# Antibody Fv design against a Bifidobacterium gallicum MIP18 family-like protein

The target was the MIP18 family-like domain-containing protein from Bifidobacterium gallicum DSM 20093 = LMG 11596.

Target sequence: MKAIDDIGRATAEDVKEALHQVIDPELGIDVVDLGLVYGIEIDELGRAILTMTLTTPACPLTDLIEDECATTLAGLVEEFRIDWTWTPRWTVNNITPEGREQLAAIGFNLDALPRY

Starting Fv, numbered sequentially along each chain: VH: DVQLQESGPSLVKPSQTLSLTCSVTGDSIISQYWSWIRKFPGNRLEYMGYVNLIGGTYYNPSLKSRISITRDTSKNQYYLDLNSVTTEDTATYYCANLDLDYWGQGTLVTVSA VL: DIVLTQSPATLSVTPGNSVSLSCRASQSVSYRLHWYQQKSHESPRLLIKAVSERASGIPSRFSGSGSGTDFTLSINSVETEDFGMYFCQQSFSNPFTFGGGTKLEIK

The two are predicted to dock like this:
């Protein structure tokens, strides 16, 4: 059954754009520009399935991010679920050029940091 | 192959500041979050706090603003300062990353007059 | 703070037998529950992360299960190197907390 054509619902791209409103409170950068969103699928019932990670697996932000997603995606999707994954592990290379510009604007330039 | 090593005094007098250094090799301290943990006599572990990617910190409220975690990226080191210590702060202190899959060897700090 | 209660406090076992260690949380920690081993004079070593994922280099005789508030570490066919302390730890909410530990000792 294919009910998607009748709902006029948000696309994965619409959901991704909305997720720019969900801010990592540790770094002050949104989850998309930090590279924390690995995938977005809209199922046949208009439910969003978000594949996401954190800057470190032990970071205690999952409940907060889910709450922010619920607020942000209200009215945009019927329901959503976050499938948290740690594979592949997040690295600073996941940060988008836009995210790097935001970090540089507050004085943190990843390209200028010492190699170790 | 990340390695962590604590260093600092093994004996501190009450009311003084306990200061420890964690030296990190095999990775940059700016690529991860880094923690301090302590283990009291009797095997109770307490998570003390961390420093994040951009130098922000989180501290366990149980330490009541006595704690400070700082870093020196040029030395690839991060630090623990615990103010106004008492004998109840006697513990083995560990540095570790936030994921707690890399730990230092631990250093016993005794607080005694 | 989320309290993690481990039981039993001490578990005596003959090598070759299997054991289960319990960790119960005072509120749901979802799947952000981890297990550590600490032998005498050593640092803690991560065994199991996220309930059931073995850390690198951990033998398959270690396994984890559970969800929400009730978690189990299982050691199938205990070996002599397995004796020591075992701790659970939650990373769901700050501050992170540890259980009080289970001592695994030779019977």
């Amino acid at each position: 059954m294919k009910a998607i054509d009748d709902i006029g619902r948000a696309t994965a791209e619409d959901v991704k754009e909305a997720l720019h409103q969900v801010i990592d409170p540790e770094l002050g950068i949104d989850v998309v520009d930090l590279g924390l969103v690995y995938g977005i699928e809209i199922d046949e019932l208009g439910r969003a399935i978000l594949t996401m990670t954190l800057t470190t697996p032990a970071c205690p932000l999952t409940d907060l991010i889910e709450d922010e997603c619920a607020t942000t995606l209200a009215g945009l999707v019927e329901e959503f679920r976050i499938d948290w994954t740690w594979t592949p592990r997040w690295t600073v290379n996941n940060i988008t050029p836009e995210g790097r510009e935001q970090l540089a604007a507050i004085g943190f330039n990843l390209d200028a940091l010492p190699r170790y | 192959d990340v390695q962590l090593q604590e260093s600092g005094p093994s004996l501190v007098k009450p009311s003084q500041t306990l200061s420890l250094t964690c030296s990190v090799t095999g990775d940059s301290i700016i690529s991860q979050y880094w923690s301090w943990i302590r283990k009291f006599p009797g095997n109770r572990l307490e998570y003390m706090g961390y420093v994040n990617l951009i130098g922000g910190t989180y501290y366990n409220p149980s330490l009541k603003s006595r704690i400070s975690i700082t870093r020196d990226t040029s030395k690839n080191q991060y630090y623990l300062d615990l103010n106004s210590v008492t004998t109840e702060d006697t513990a083995t202190y560990y540095c570790a990353n936030l994921d707690l899959d890399y730990w230092g060897q631990g250093t016993l700090v005794t607080v005694s007059a | 703070d989320i309290v993690l209660t481990q039981s039993p406090a001490t578990l005596s076992v003959t090598p070759g037998n299997s054991v289960s260690l319990s960790c119960r949380a005072s509120q749901s920690v979802s799947y952000r529950l981890h297990w550590y081993q600490q032998k005498s004079h050593e640092s803690p070593r991560l065994l199991i992360k996220a309930v059931s994922e073995r850390a690198s280099g951990i033998p398959s005789r270690f396994s984890g299960s559970g969800s929400g508030t009730d978690f189990t570490l299982s050691i199938n066919s205990v070996e002599t190197e397995d004796f020591g302390m075992y701790f659970c730890q939650q990373s769901f909410s700050n501050p992170f907390t540890f259980g009080g530990g289970t001592k695994l000792e030779i019977k």

All structures and effects on binding here were predicted by a model, and none was measured.

## Variant 1: VH L98K

VH L98, in CDR-H3, packed against target T56, A58 and C59. Replacing it with lysine was computed to be unfavorable. The variant could not be placed reliably on the target, perhaps because this largely nonpolar patch offered no partner for a charge.

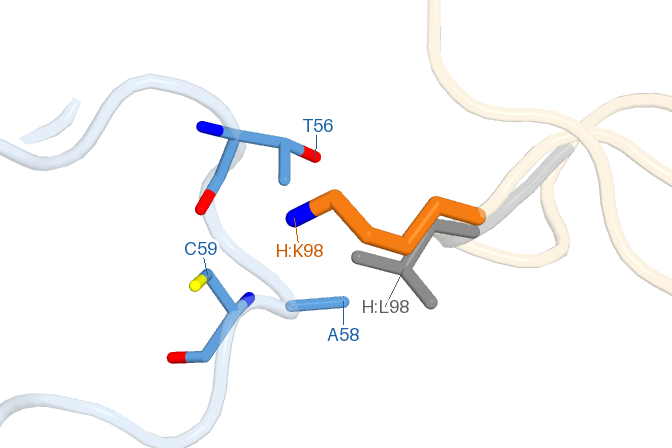
VH L98K near target T56, A58 and C59, with the old side chain gray, the new one orange and target residues blue. The close-ups each come from a single predicted structure, whose polar contacts are dashed; the text counts only contacts that most of the models share.

## Variant 2: VH N52L/L53Y, VL F92G

VH N52 hydrogen-bonded to target E26, including its backbone. VH L53 lay against target L27 and W90, and VL F92 against target D63. The calculation disfavored the combination and left its pose uncertain. Leucine's side chain could not have kept the asparagine's hydrogen bonds, although any of the changes may have contributed.

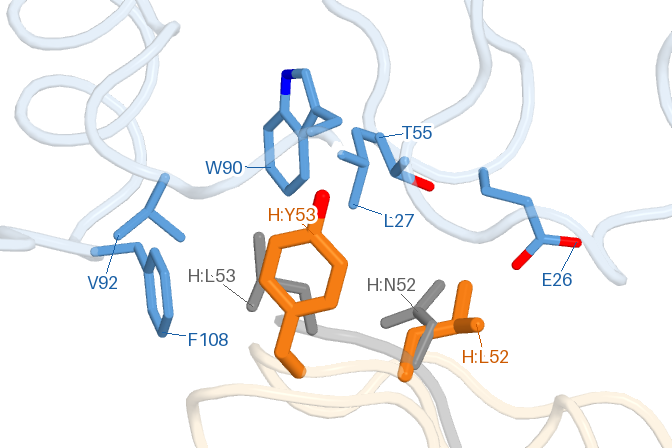
VH N52L/L53Y near target E26, L27 and W90.

## Variant 3: VH G26P/I30L/D99W

In CDR-H1, VH G26 had no stable contact and VH I30 touched target L113. VH D99, in CDR-H3, contacted target P57, hydrogen-bonded to T56 and the A58 backbone, and formed a salt bridge with R89. The predicted effect was strongly positive, and this variant became the reference.

VH P26 packed against target R115 and made a backbone hydrogen bond with Y116, while VH L30 reached target L110 as well as L113. VH W99 lay against target P57, W86 and R89. Burying a large ring and engaging the target's C-terminal tail may have outweighed the lost polar bonds, though the changes shared the credit.

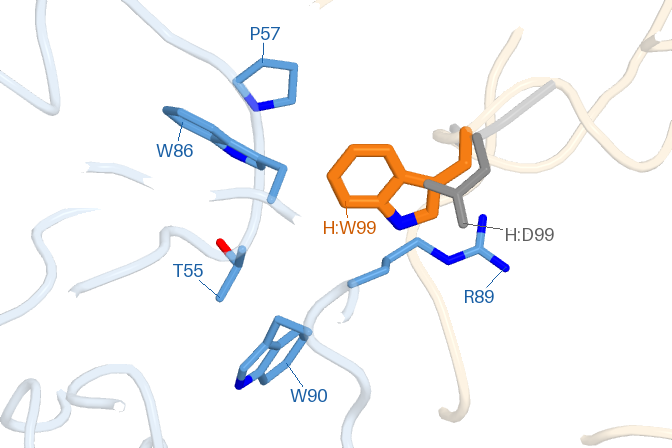
VH D99W among target P57, W86 and R89.

## Variant 4: VL R32L

In the new reference, VL R32 of CDR-L1 rested on target W86. Leucine was predicted to be helpful and was carried forward. It kept that contact, and neighboring VL Y31 gained a hydrogen bond to the target W86 backbone. Leucine plausibly covered the tryptophan without the cost of partly burying a charge.

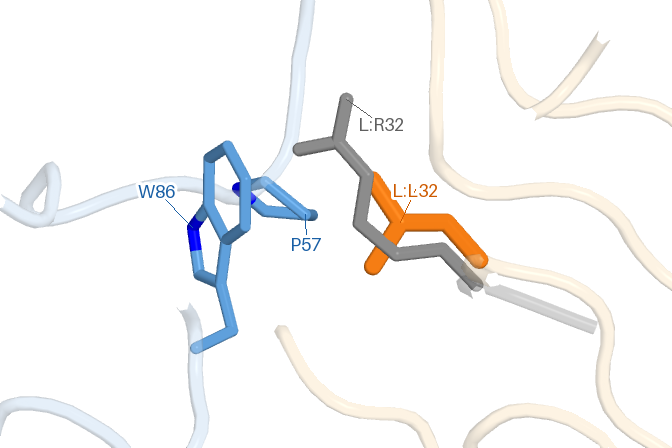
VL R32L beside target P57 and W86.

## Variant 5: VH L53D, VL S91R/N94W

VH L53 contacted target L27, and VL S91 grazed target P57. VL N94 sat against target A58, with a backbone hydrogen bond to C59. Together the changes were computed to be unfavorable, and the reference stayed.

The Fv adopted another pose, with VH D53 near the like-charged target E41, VL R91 paired with target E79 and VL W94 brushing target R81. The added charges and bulk probably fitted the original site poorly.

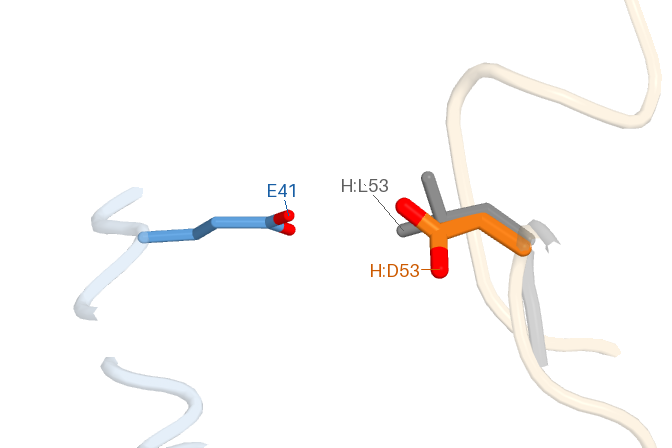
VH L53D near target E41.

## Variant 6: VH Y33F/L98I, VL N94T

VH Y33 packed against target T55 and T56 and hydrogen-bonded to T55. VH L98 touched target T56, and VL N94 contacted target A58 and the C59 backbone. The calculation favored this set, which became the reference.

VH F33 lost the hydrogen bond but extended its packing to target E26 and L27. VH I98 added target P57, while VL T94 and the unchanged VH Y58 met target P60. Closer nonpolar packing along this loop was a likely reason, with no single change isolated.

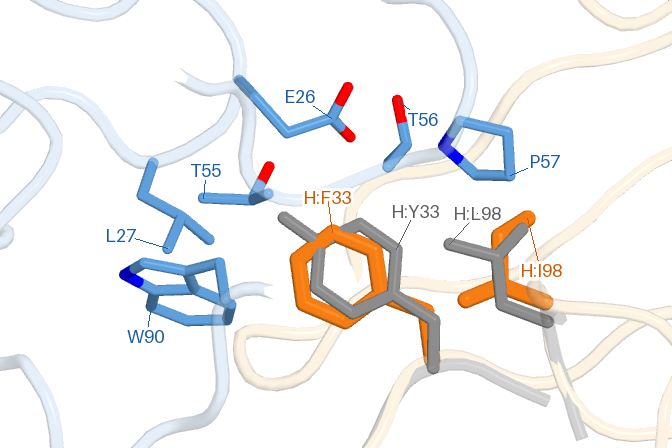
VH Y33F/L98I against target E26, L27, T55, T56 and P57.

## Variant 7: VH P26A

VH P26 lay against target R115 and shared a backbone hydrogen bond with Y116. The predicted effect of alanine was negative. It only skimmed target Y116, and both the VH D27 salt bridge to target R115 and the VH T73 hydrogen bond to target Y116 disappeared. Proline's rigid ring may have held CDR-H1 in shape for the tail.

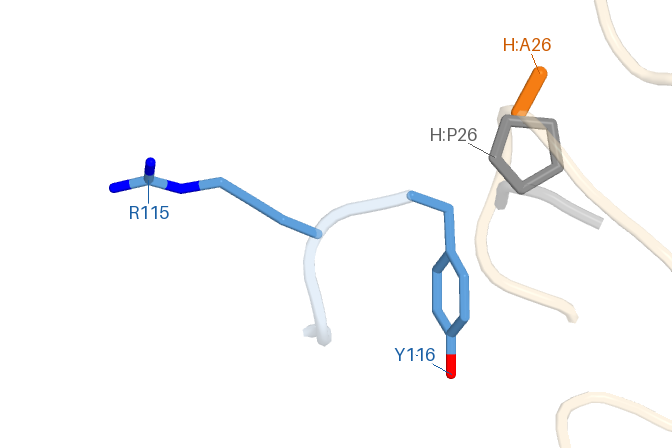
VH P26A beside target R115 and Y116.

## Variant 8: VH Y50V, VL E53L/S91R

VH Y50, in CDR-H2, hydrogen-bonded to target E26 and packed against E26 and T56. VL E53 lightly touched target T87, as VL S91 did target P57 and A58. This combination was predicted to be very harmful.

The Fv settled differently: VH V50 grazed target A105, VL L53 had no lasting contact, and VL R91 formed a salt bridge with target E101. Both variants containing VL S91R changed pose, suggesting little room for arginine, but losing the tyrosine could also have been responsible.

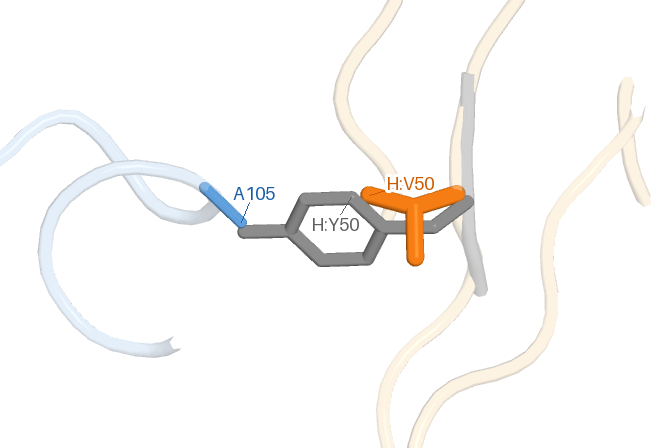
VH Y50V near target A105.

## Variant 9: VL F96M

VL F96, in CDR-L3, covered target P57 and A58. Methionine was predicted to be harmless but offered no gain, so phenylalanine stayed. The contacts were unchanged, suggesting that nonpolar bulk mattered more here than an aromatic ring.

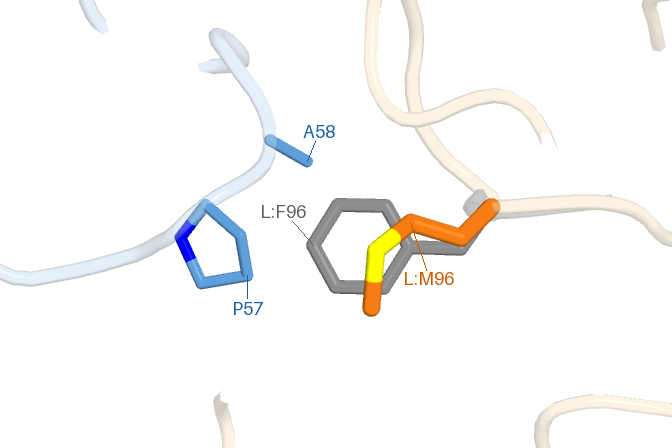
VL F96M against target P57 and A58.

## Variant 10: VH L53P, VL Y31F/L32D

VH L53 packed against target L27 and L110. VL Y31 hydrogen-bonded to the target W84 backbone, and VL L32 rested on target W86. The calculation strongly disfavored these changes.

VH P53 touched target L27 and F108, VL F31 lost steady contact, and VL D32 paired with target R89. The pose shifted, and VH P26 and D27 released the tail. The new salt bridge apparently could not offset these losses.

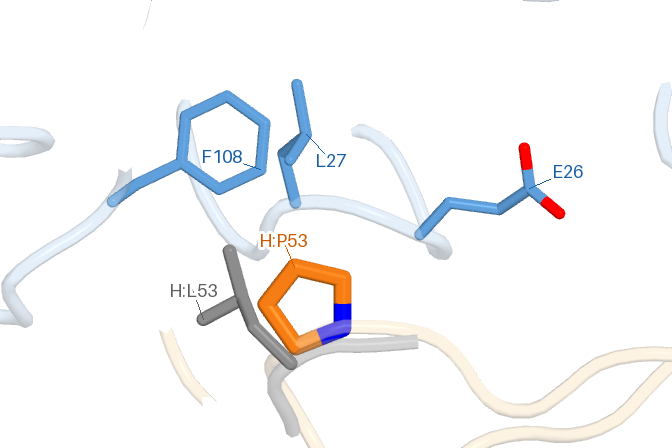
VH L53P near target E26, L27 and F108.

## Variant 11: VH I98Y/W99A, VL F92A

VH I98 contacted target T56 and P57, while VH W99 spanned target T55, T56, P57, W86 and R89. VL F92 only brushed target A58. The set was computed to be highly unfavorable, and no dependable pose emerged. Removing the tryptophan's broad surface was a plausible cause, though tyrosine at VH 98 may also have crowded the loop.

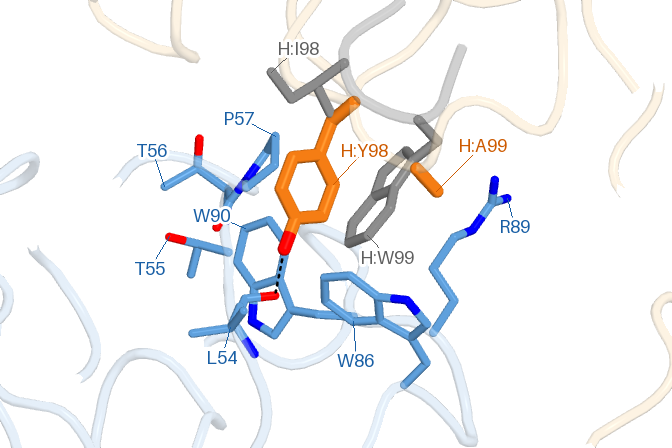
VH I98Y/W99A among target T56, P57, W86 and R89.

## Variant 12: VH Y50H

VH Y50 lay against target E26 and T56, hydrogen-bonding to the glutamate. Histidine was predicted to be harmful. It scarcely reached target E26, and the contacts of VH F33 with target E26 and VH Y58 with target P60 were lost, despite some new VL packing. The shorter ring probably could not reproduce tyrosine's reach.

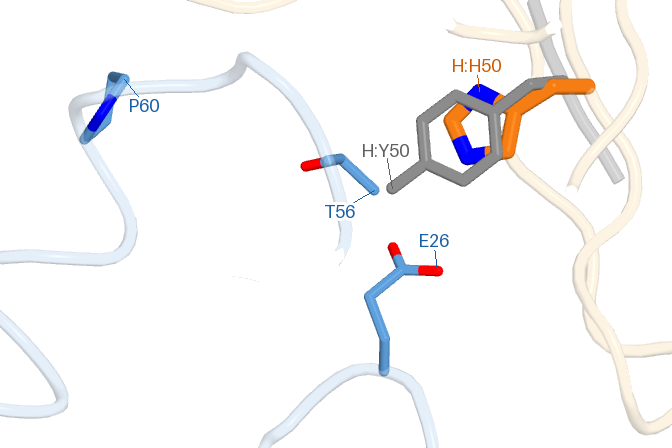
VH Y50H near target E26, T56 and P60.

## Variant 13: VH L53F/D101E, VL K49L

VH L53 touched target L27 and L110. VH D101 formed a salt bridge with target R89, which also lay close to the like-charged VL K49. The overall predicted effect was negative.

Locally, the contacts did not explain this: VH F53 added target V92 and L103, VH E101 kept the bridge, and VL L49 packed against target R89. Elsewhere, however, VH F33 and N52 lost interactions with target E26, and VH Y58 left target P60, which may have cost more.

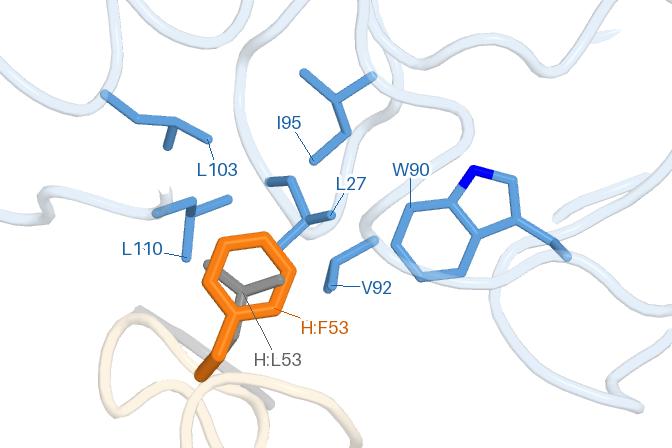
VH L53F among target L27, V92, L103 and L110.

## Variant 14: VH P26E

VH P26 engaged target R115 and the Y116 backbone. Glutamate was disfavored by the calculation. It formed no salt bridge with target R115 and only grazed Y116, while VH D27 lost its own bridge and VH S28 left target L113. As with alanine, the loop seemed to need proline's shape.

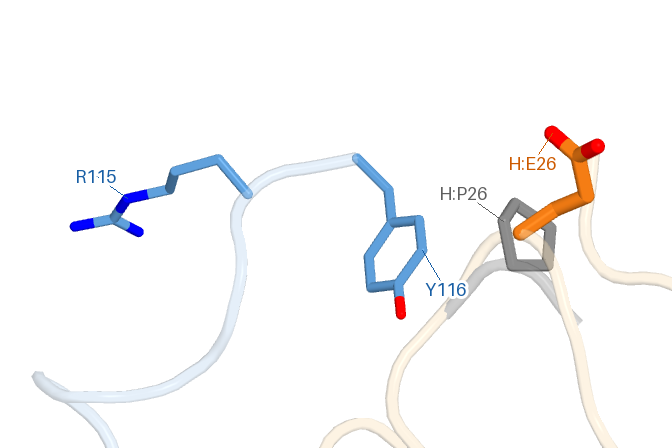
VH P26E beside target R115 and Y116.

## Variant 15: VH S31P/F33M, VL L32M

VH S31 lightly touched target V92 and L113, VH F33 covered target E26, L27, T55 and T56, and VL L32 met target W86. The predicted effect was strongly negative.

VH P31 packed against target L113 and VL M32 kept target W86, but VH M33 retained only target L27. The pose shifted and several tail contacts broke. Proline may have distorted CDR-H1, or methionine may have been a poor substitute for the flat ring.

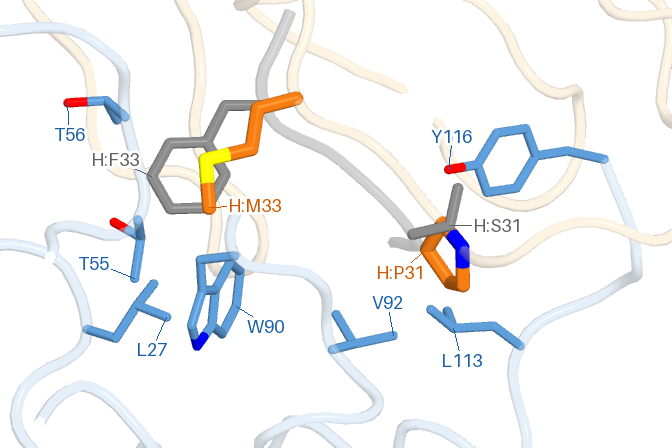
VH S31P/F33M near target L27, T55, T56 and L113.

## Variant 16: VH Y50S/I54E/I98V

VH Y50 engaged target E26 and T56, VH I54 lay against target L27 and F108, and VH I98 touched target T56 and P57. These changes were predicted to be very harmful, leaving the pose unresolved. Shrinking two contact residues while placing a charge against a hydrophobic patch probably undermined the interface.

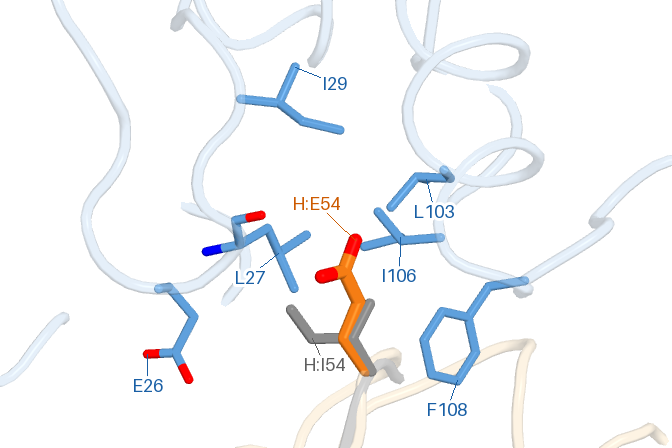
VH I54E near target E26, L27 and F108.

## What the predictions favor

Variant 6 was the best overall, carrying VH G26P/I30L/Y33F/L98I/D99W and VL R32L/N94T. It was computed to be far more favorable than the start, with a confidently modelled interface.

Final sequence: VH: DVQLQESGPSLVKPSQTLSLTCSVTPDSILSQFWSWIRKFPGNRLEYMGYVNLIGGTYYNPSLKSRISITRDTSKNQYYLDLNSVTTEDTATYYCANIWLDYWGQGTLVTVSA VL: DIVLTQSPATLSVTPGNSVSLSCRASQSVSYLLHWYQQKSHESPRLLIKAVSERASGIPSRFSGSGSGTDFTLSINSVETEDFGMYFCQQSFSTPFTFGGGTKLEIK

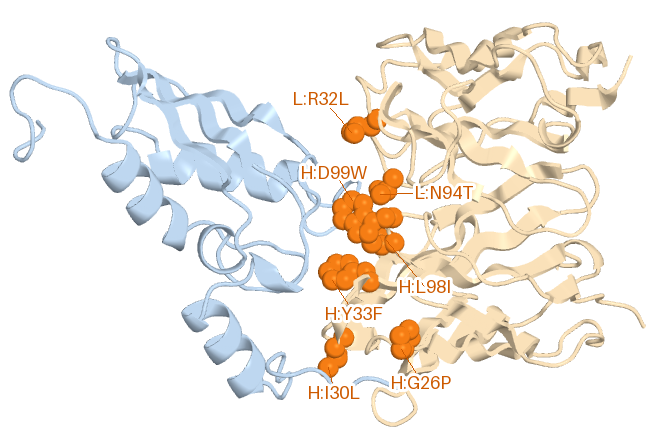
The final complex, with the target pale blue, the Fv pale orange and side chains that differ from the start as orange spheres.

The predictions favored nonpolar coverage of the target's T55–P60 loop and W86: aromatics at VH 33 and 99, branched aliphatics at VH 98 and VL 32, and phenylalanine or methionine at VL 96. Hydrophobic VH L53 and I54 covered target L27, F108 and L110. Around this core, VH Y50 and N52 hydrogen-bonded to target E26, and VH D101 paired with target R89. Proline at VH 26, supported by VH D27 and L30, held the target's tail.

Single changes argued against replacing VH P26, shortening VH Y50, or placing positive charges at VH 98 or VL 32. Combined changes, less conclusively, argued against acids at VH 53, VH 54 or VL 32, arginine at VL 91, and removing the rings at VH 33 or 99. New salt bridges and extra local packing were not favored when established contacts were lost with them.